Researcher: The target is an acylphosphatase from Gemmatimonas.

Target sequence: MEQGTSRRFRVSGRVQGVGFRWFVKEEARRLELRGWVRNEPNGDVLLEASGGTEALEELQALVRMGPPGAQVTRLVREAPDTLGDVSLPFPFAVHR

Starting minibinder: SLKDRMTVQREGDQLSVNLGDILAQIVPRPKRGEYIIYLRRKDKTAKVIVKQSDSGKLYWDEDAVRAKLRRLGISDDEFQAIVDVINQ

In silico complex, binder last:
Amino acid sequence: MEQGTSRRFRVSGRVQGVGFRWFVKEEARRLELRGWVRNEPNGDVLLEASGGTEALEELQALVRMGPPGAQVTRLVREAPDTLGDVSLPFPFAVHR
Amino acid sequence: SLKDRMTVQREGDQLSVNLGDILAQIVPRPKRGEYIIYLRRKDKTAKVIVKQSDSGKLYWDEDAVRAKLRRLGISDDEFQAIVDVINQ
Repeated sequence: MEQGTSRRFRVSGRVQGVGFRWFVKEEARRLELRGWVRNEPNGDVLLEASGGTEALEELQALVRMGPPGAQVTRLVREAPDTLGDVSLPFPFAVHR
Repeated sequence: SLKDRMTVQREGDQLSVNLGDILAQIVPRPKRGEYIIYLRRKDKTAKVIVKQSDSGKLYWDEDAVRAKLRRLGISDDEFQAIVDVINQ
């Protein structure tokens, strides 16, 4: 089985309480990506996604733009979780 | 004028553009000879494809793109200013 590429993004700004997680889920599912998105206690949104490189680049752009009502001030690519042999969710999931 | 109201940030190989209340995210697809431009104004979004010829000229399906621009209320001049960022 061919595993997709994984990427982790941390999103800062006015990104909680504005429908951001649902926006990410909808776009990631349309792009057929595995992964999850969650709110962080510090106000960030964190997501990890796996799939084709072009789909991941599109997700990055959509997340950077954000849904109406959001104001993304910073998007940082972090190292994906490498500690476990954990399959990312499919379909793409919102975590609490 | 329009360019004076525009801000551009490079984020790796992508470009984030603000022109007034228009947000644009430009994604290069070099193996495909194209760029994807995601556009948002207010609550409307669009995805447009801008092709690049071997000489580096940018072109697109004018009828299809114009329909999307009209839906978002983006003028031809505003869109051209955003596209011009690619070759600067």

Modeller: All structures and outcomes here are computed, and none rests on a measurement.

Researcher: What does Q14I/L23M/Q25F do, in the binder's second and third strands?

Modeller: The predicted effect is strongly negative. Binder Q14 hydrogen-bonds to target E57 and its backbone, whereas isoleucine can only pack there. M23 hardly reaches target M65, which L23 rests against, though F25 adds M65 to Q25's contacts with target A61 and R64. The lost hydrogen bonds may matter, but the changes cannot be judged separately. The starting design stays.

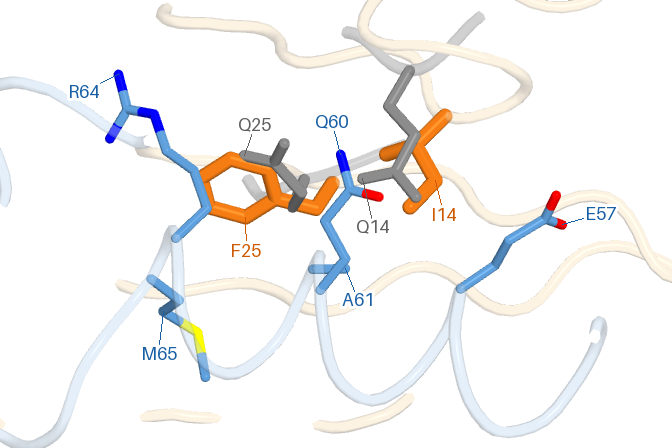
Q14I and Q25F near target E57, Q60, A61, R64 and M65, with old side chains gray, new ones orange and target residues blue. The close-ups each come from a single predicted structure, whose polar contacts are dashed; the text counts only contacts that most of the models share.

Researcher: And R40K, in the binder's fourth strand?

Modeller: It is computed to be about neutral and is not kept. Arginine hydrogen-bonds to the backbone of target M65, G66 and P67 and lies against M65 and P68. The shorter lysine holds only M65. New hydrogen bonds elsewhere, from binder E11 to target Q60 and binder S16 to target R64, may offset the losses.

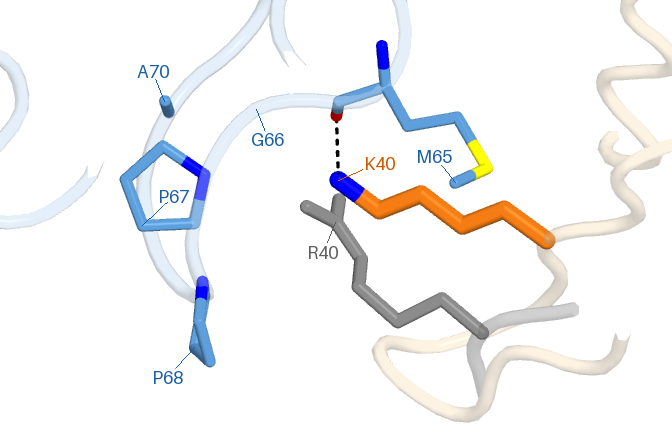
R40K with target M65, G66, P67, P68 and A70.

Researcher: What about Q25F alone?

Modeller: It underperforms badly in silico. Glutamine sits against A61 and R64 on the target's helix, but with phenylalanine there is no reliable model of the complex. Perhaps the ring fits poorly among its present neighbors.

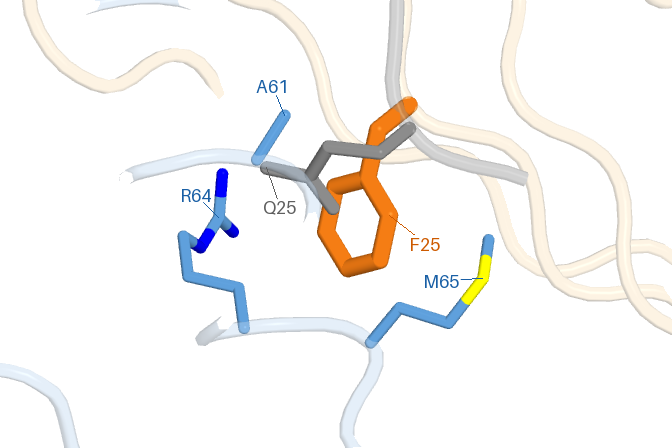
Q25F beside target A61, R64 and M65.

Researcher: How does R40Y fare?

Modeller: The calculation strongly disfavors it, and the binder's placement becomes uncertain. A rigid, neutral tyrosine probably cannot reproduce the way arginine offers hydrogen bonds to the backbone where the target's helix ends.

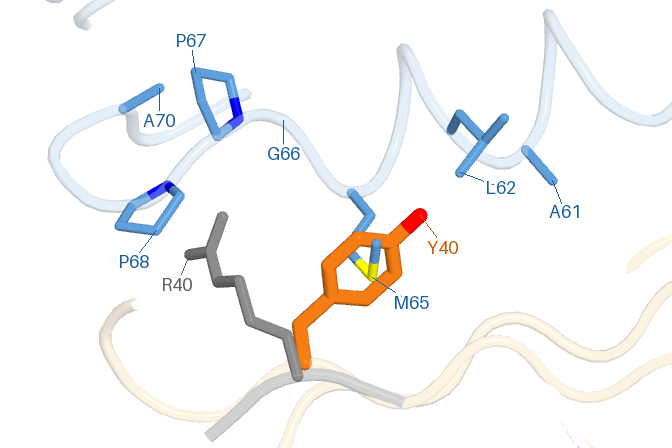
R40Y laid onto the earlier design's pose, with target A61, L62, M65, G66, P67, P68 and A70.

Researcher: What happens with K42I, in a binder loop?

Modeller: The predicted effect is negligible, so K42 stays. Lysine and isoleucine both only graze target P68, which suggests that the position is too peripheral for this swap to matter.

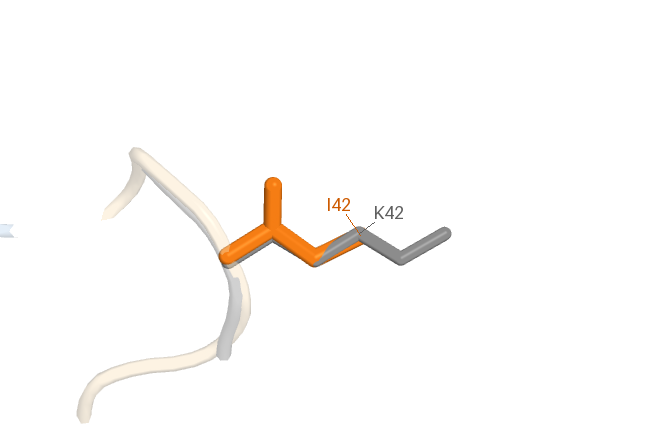
K42I, with no target residue close enough to be drawn.

Researcher: And R32Y, in another binder loop?

Modeller: That is computed to be unfavorable. Tyrosine still lies against target E54, but a neutral hydrogen bond replaces arginine's salt bridge. Target E58 also loses its contacts with binder R29, I36 and Y38. Gains elsewhere apparently do not make up for the poorer match to this acidic patch.

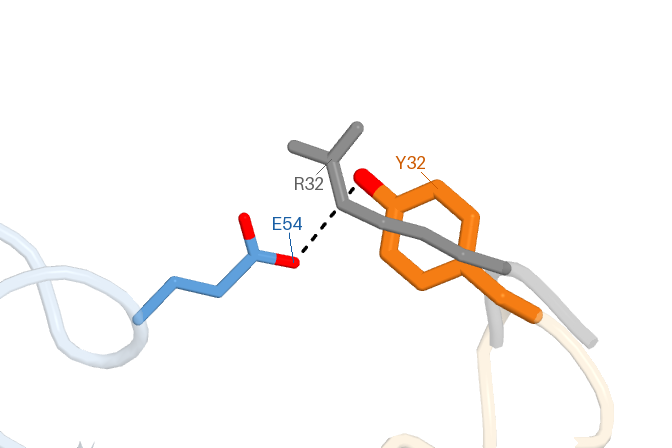
R32Y next to target E54.

Researcher: What does R40M do?

Modeller: It underperforms by a wide margin in silico, with no dependable binding geometry. Methionine is long and flexible like arginine, but its side chain donates no hydrogen bonds. That suggests packing alone is insufficient beside the target backbone at M65 to P67.

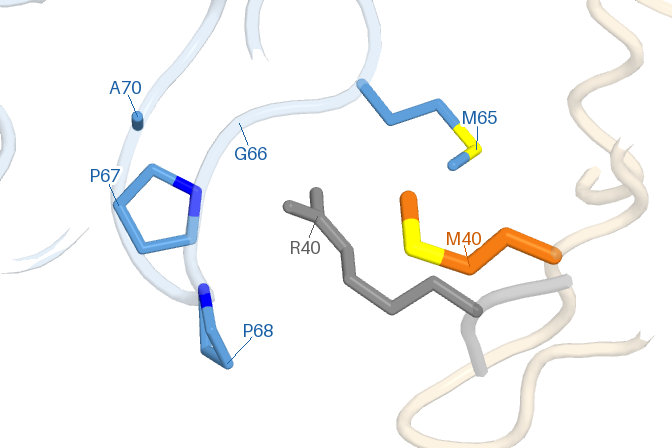
R40M with target M65, G66, P67, P68 and A70.

Researcher: How about Q14Y?

Modeller: Its predicted effect is sharply negative, and the model cannot settle on a complex. Glutamine fits against target Q60 and A61 while its amide bonds to E57. Tyrosine's hydroxyl sits farther out on a bulky ring, probably in the wrong place to do that job.

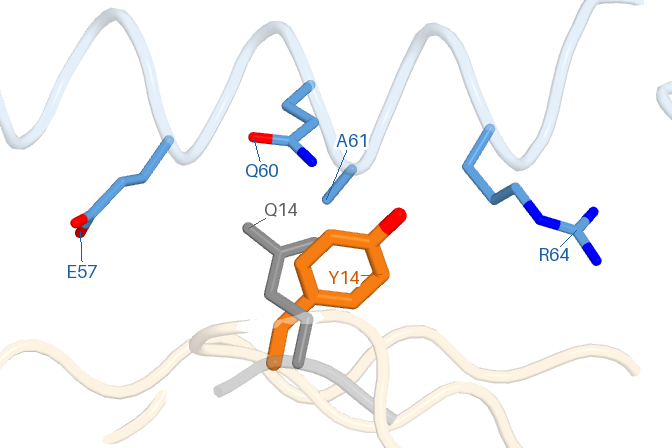
Q14Y among target E57, Q60, A61 and R64.

Researcher: What about D13P, in the loop before the binder's second strand?

Modeller: The calculation favors it, and it becomes the best design so far. Aspartate has no persistent contact with the target, and proline merely brushes target E57, so direct contact explains little. Proline may stiffen the turn beside binder Q14, and removing a negative charge near E57 may also help.

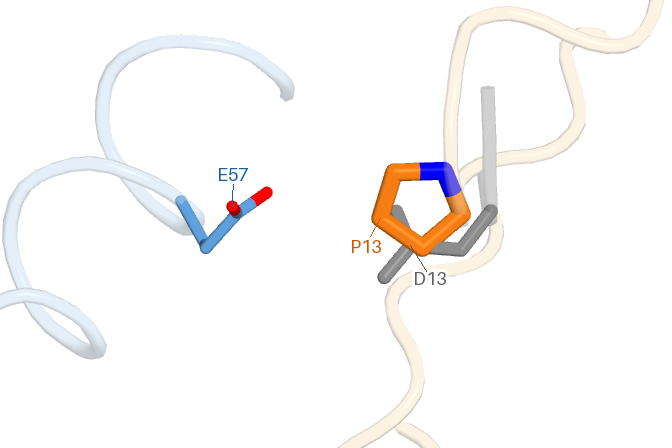
D13P near target E57.

Researcher: With P13 in place, what does R40K do?

Modeller: Here it is computed to be unfavorable. In this background arginine bonds to the backbone of target M65, G66, P67 and A70, and packs against M65, P67 and P68. Lysine retains only M65 and A70, while binder Q9 and E11 give up some contact with target R64. Arginine has more to lose now, which may be why the same swap was neutral before.

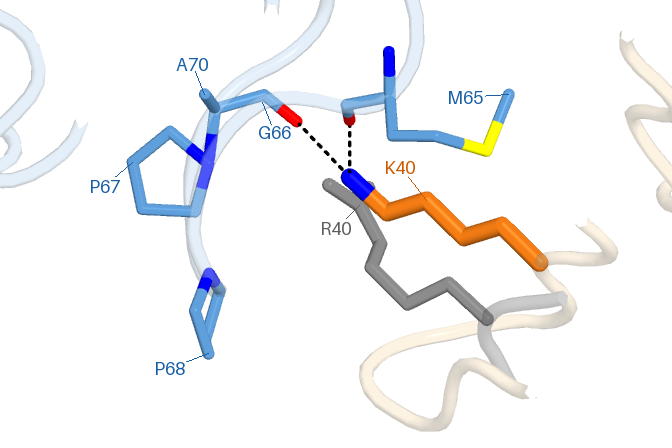
R40K in the P13 design, with target M65, G66, P67, P68 and A70.

Researcher: And R40D?

Modeller: It is heavily disfavored by the calculation, which finds no trustworthy placement. Aspartate is short and negative, so it would meet the target's backbone carbonyls with oxygens of its own, where arginine supplies donors.

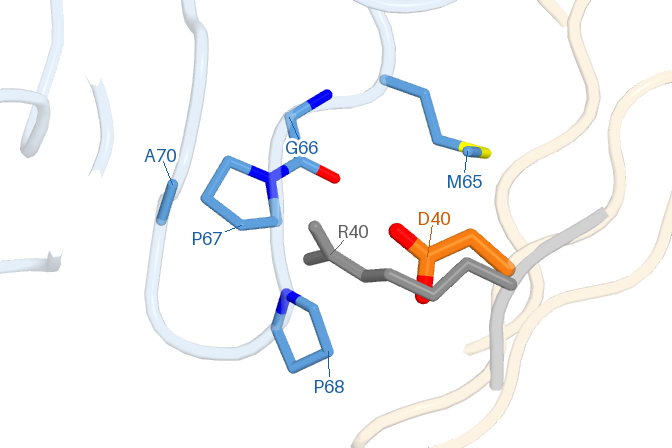
R40D laid onto the earlier design's pose, with target M65, G66, P67, P68 and A70.

Researcher: What comes of E11S, in the binder's first strand?

Modeller: A large negative effect is predicted. Glutamate lies along target R64 and forms a salt bridge with it. Serine loses both interactions and hydrogen-bonds to target Q60 instead, apparently a poor exchange for the charge pair.

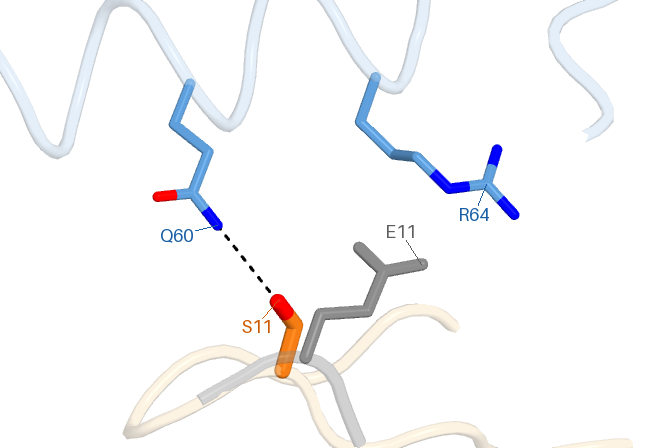
E11S with target Q60 and R64.

Researcher: How does Q14I/Q25F/Y38L do?

Modeller: It underperforms the best design so far in silico. I14 loses glutamine's hydrogen bonds to target E57, while F25 covers target A61, R64 and M65. In the fourth strand, L38 keeps tyrosine's packing on target A61, L62 and M65 but drops its hydrogen bond to E58. Binder R32 also loses its salt bridge to target E54. No single change can be blamed, and none is kept.

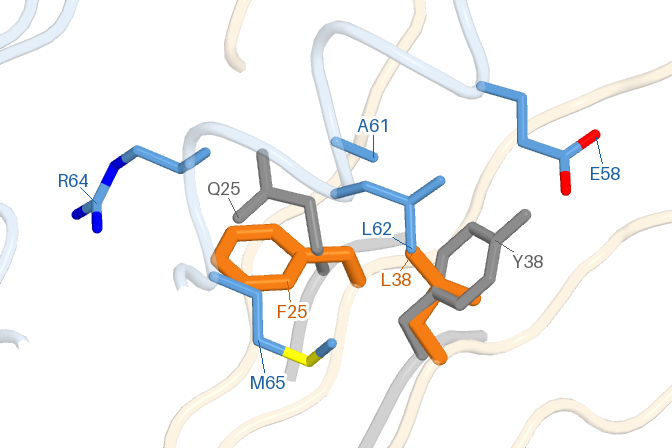
Y38L and Q25F in the Q14I/Q25F/Y38L mutant, with target E58, A61, L62, R64 and M65.

Researcher: And Q25F/K31S/Y38L?

Modeller: This mutant outperforms the P13 design in silico and becomes the best design so far. Binder K31, in a loop, has no lasting target contact, whereas S31 hydrogen-bonds to target E54 through both side chain and backbone. F25 and L38 together cover target A61, L62, R64 and M65. Binder P13, L23 and P30 gain packing, although binder Q9 loses its hydrogen bond to target R64.

Researcher: How does that square with the other mutants carrying F25?

Modeller: Both that keep Y38 do very badly, so the smaller leucine may make room for the ring, though that is an inference. The previous mutant also has F25 and L38, but differs at both 14 and 31. The advantage over it could come from keeping Q14, adding S31, or both.

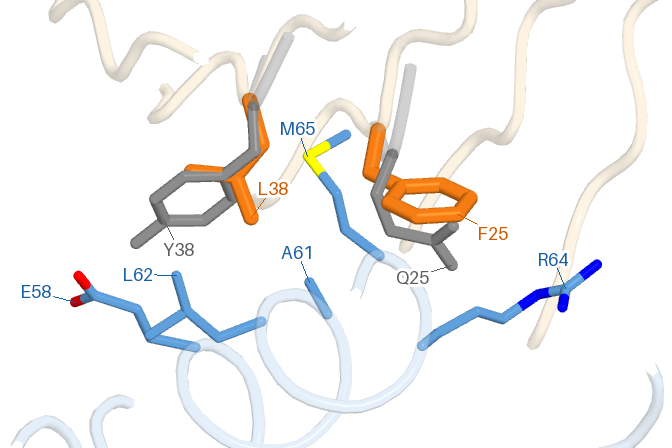
Y38L and Q25F in the Q25F/K31S/Y38L mutant, with target E58, A61, L62, R64 and M65.

Researcher: From there, what does F25W/V27A/D43N do?

Modeller: It is computed to be highly unfavorable, and no credible complex emerges. In the third strand, tryptophan may be too large for F25's place on the target helix, and alanine would reduce V27's packing against target E57. Binder D43, in a loop, only skims target P68. Their separate effects are unknown.

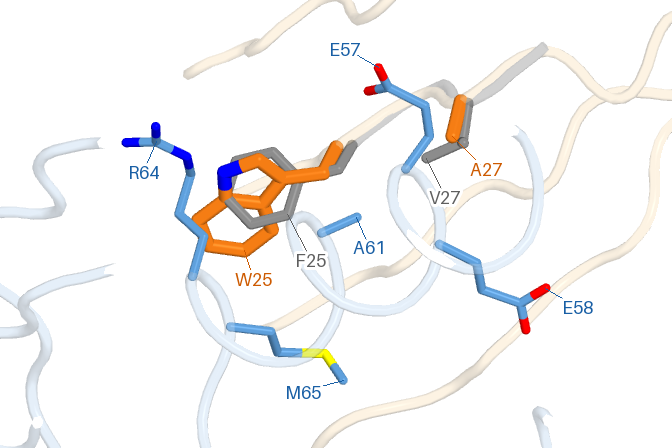
F25W and V27A with target E57, E58, A61, R64 and M65.

Researcher: What about L23W/R40F/T45W?

Modeller: The predicted effect is severely negative, with the binder's position left unresolved. Binder L23, R40 and T45, the last in the fifth strand, all touch target M65. Three aromatic rings could crowd that site, and phenylalanine cannot make arginine's hydrogen bond to its backbone.

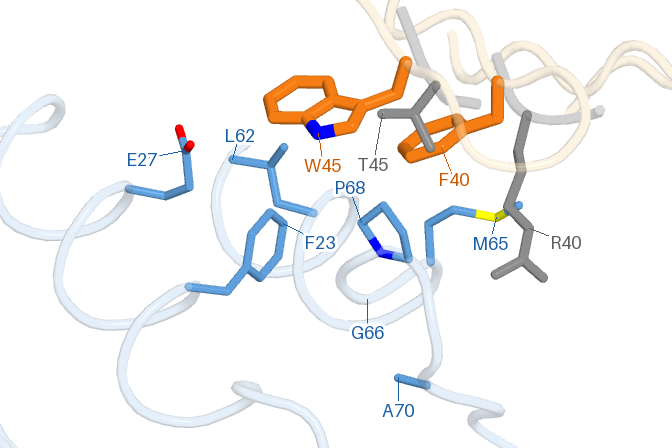
R40F and T45W with target F23, E27, L62, M65, G66, P68 and A70.

Researcher: Which design is best overall?

Modeller: The one carrying D13P/Q25F/K31S/Y38L. It far outperforms the starting design in silico, and its interface is predicted with confidence.

Final sequence: SLKDRMTVQREGPQLSVNLGDILAFIVPRPSRGEYIILLRRKDKTAKVIVKQSDSGKLYWDEDAVRAKLRRLGISDDEFQAIVDVINQ

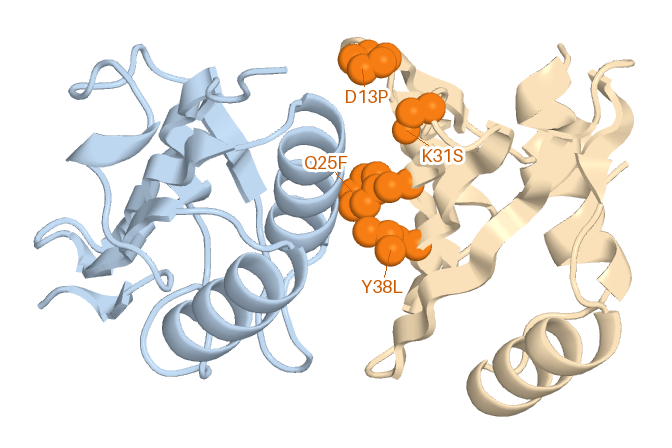
The whole final complex, with the target pale blue, the binder pale orange and side chains that differ from the start as orange spheres.

Researcher: So what does this target want from a binder?

Modeller: The predictions favor a hydrophobic center with polar partners around it, along the target helix from E54 to M65. Binder F25 and L38 cover target A61, L62 and M65, with binder L23 and T45 also against M65. The phenylalanine is favored only in a combination that includes L38 and S31.

Around that center, the predictions favor an acid at binder 11 for target R64, and glutamine at 14 to hydrogen-bond with target E57, beside a proline at 13. Target E54 takes hydrogen bonds from binder S31, and target E58 pairs with positive side chains at binder 29 and 47. Binder 40 needs a long, positive donor for the backbone at target M65, preferably arginine.

The calculations argue against hydrophobic, aromatic or acidic replacements at binder 40, tyrosine at 14 or 32, and removing the charge at 11. Tryptophans around the center appear only in combined changes, but those are strongly disfavored too, so extra bulk there looks best avoided.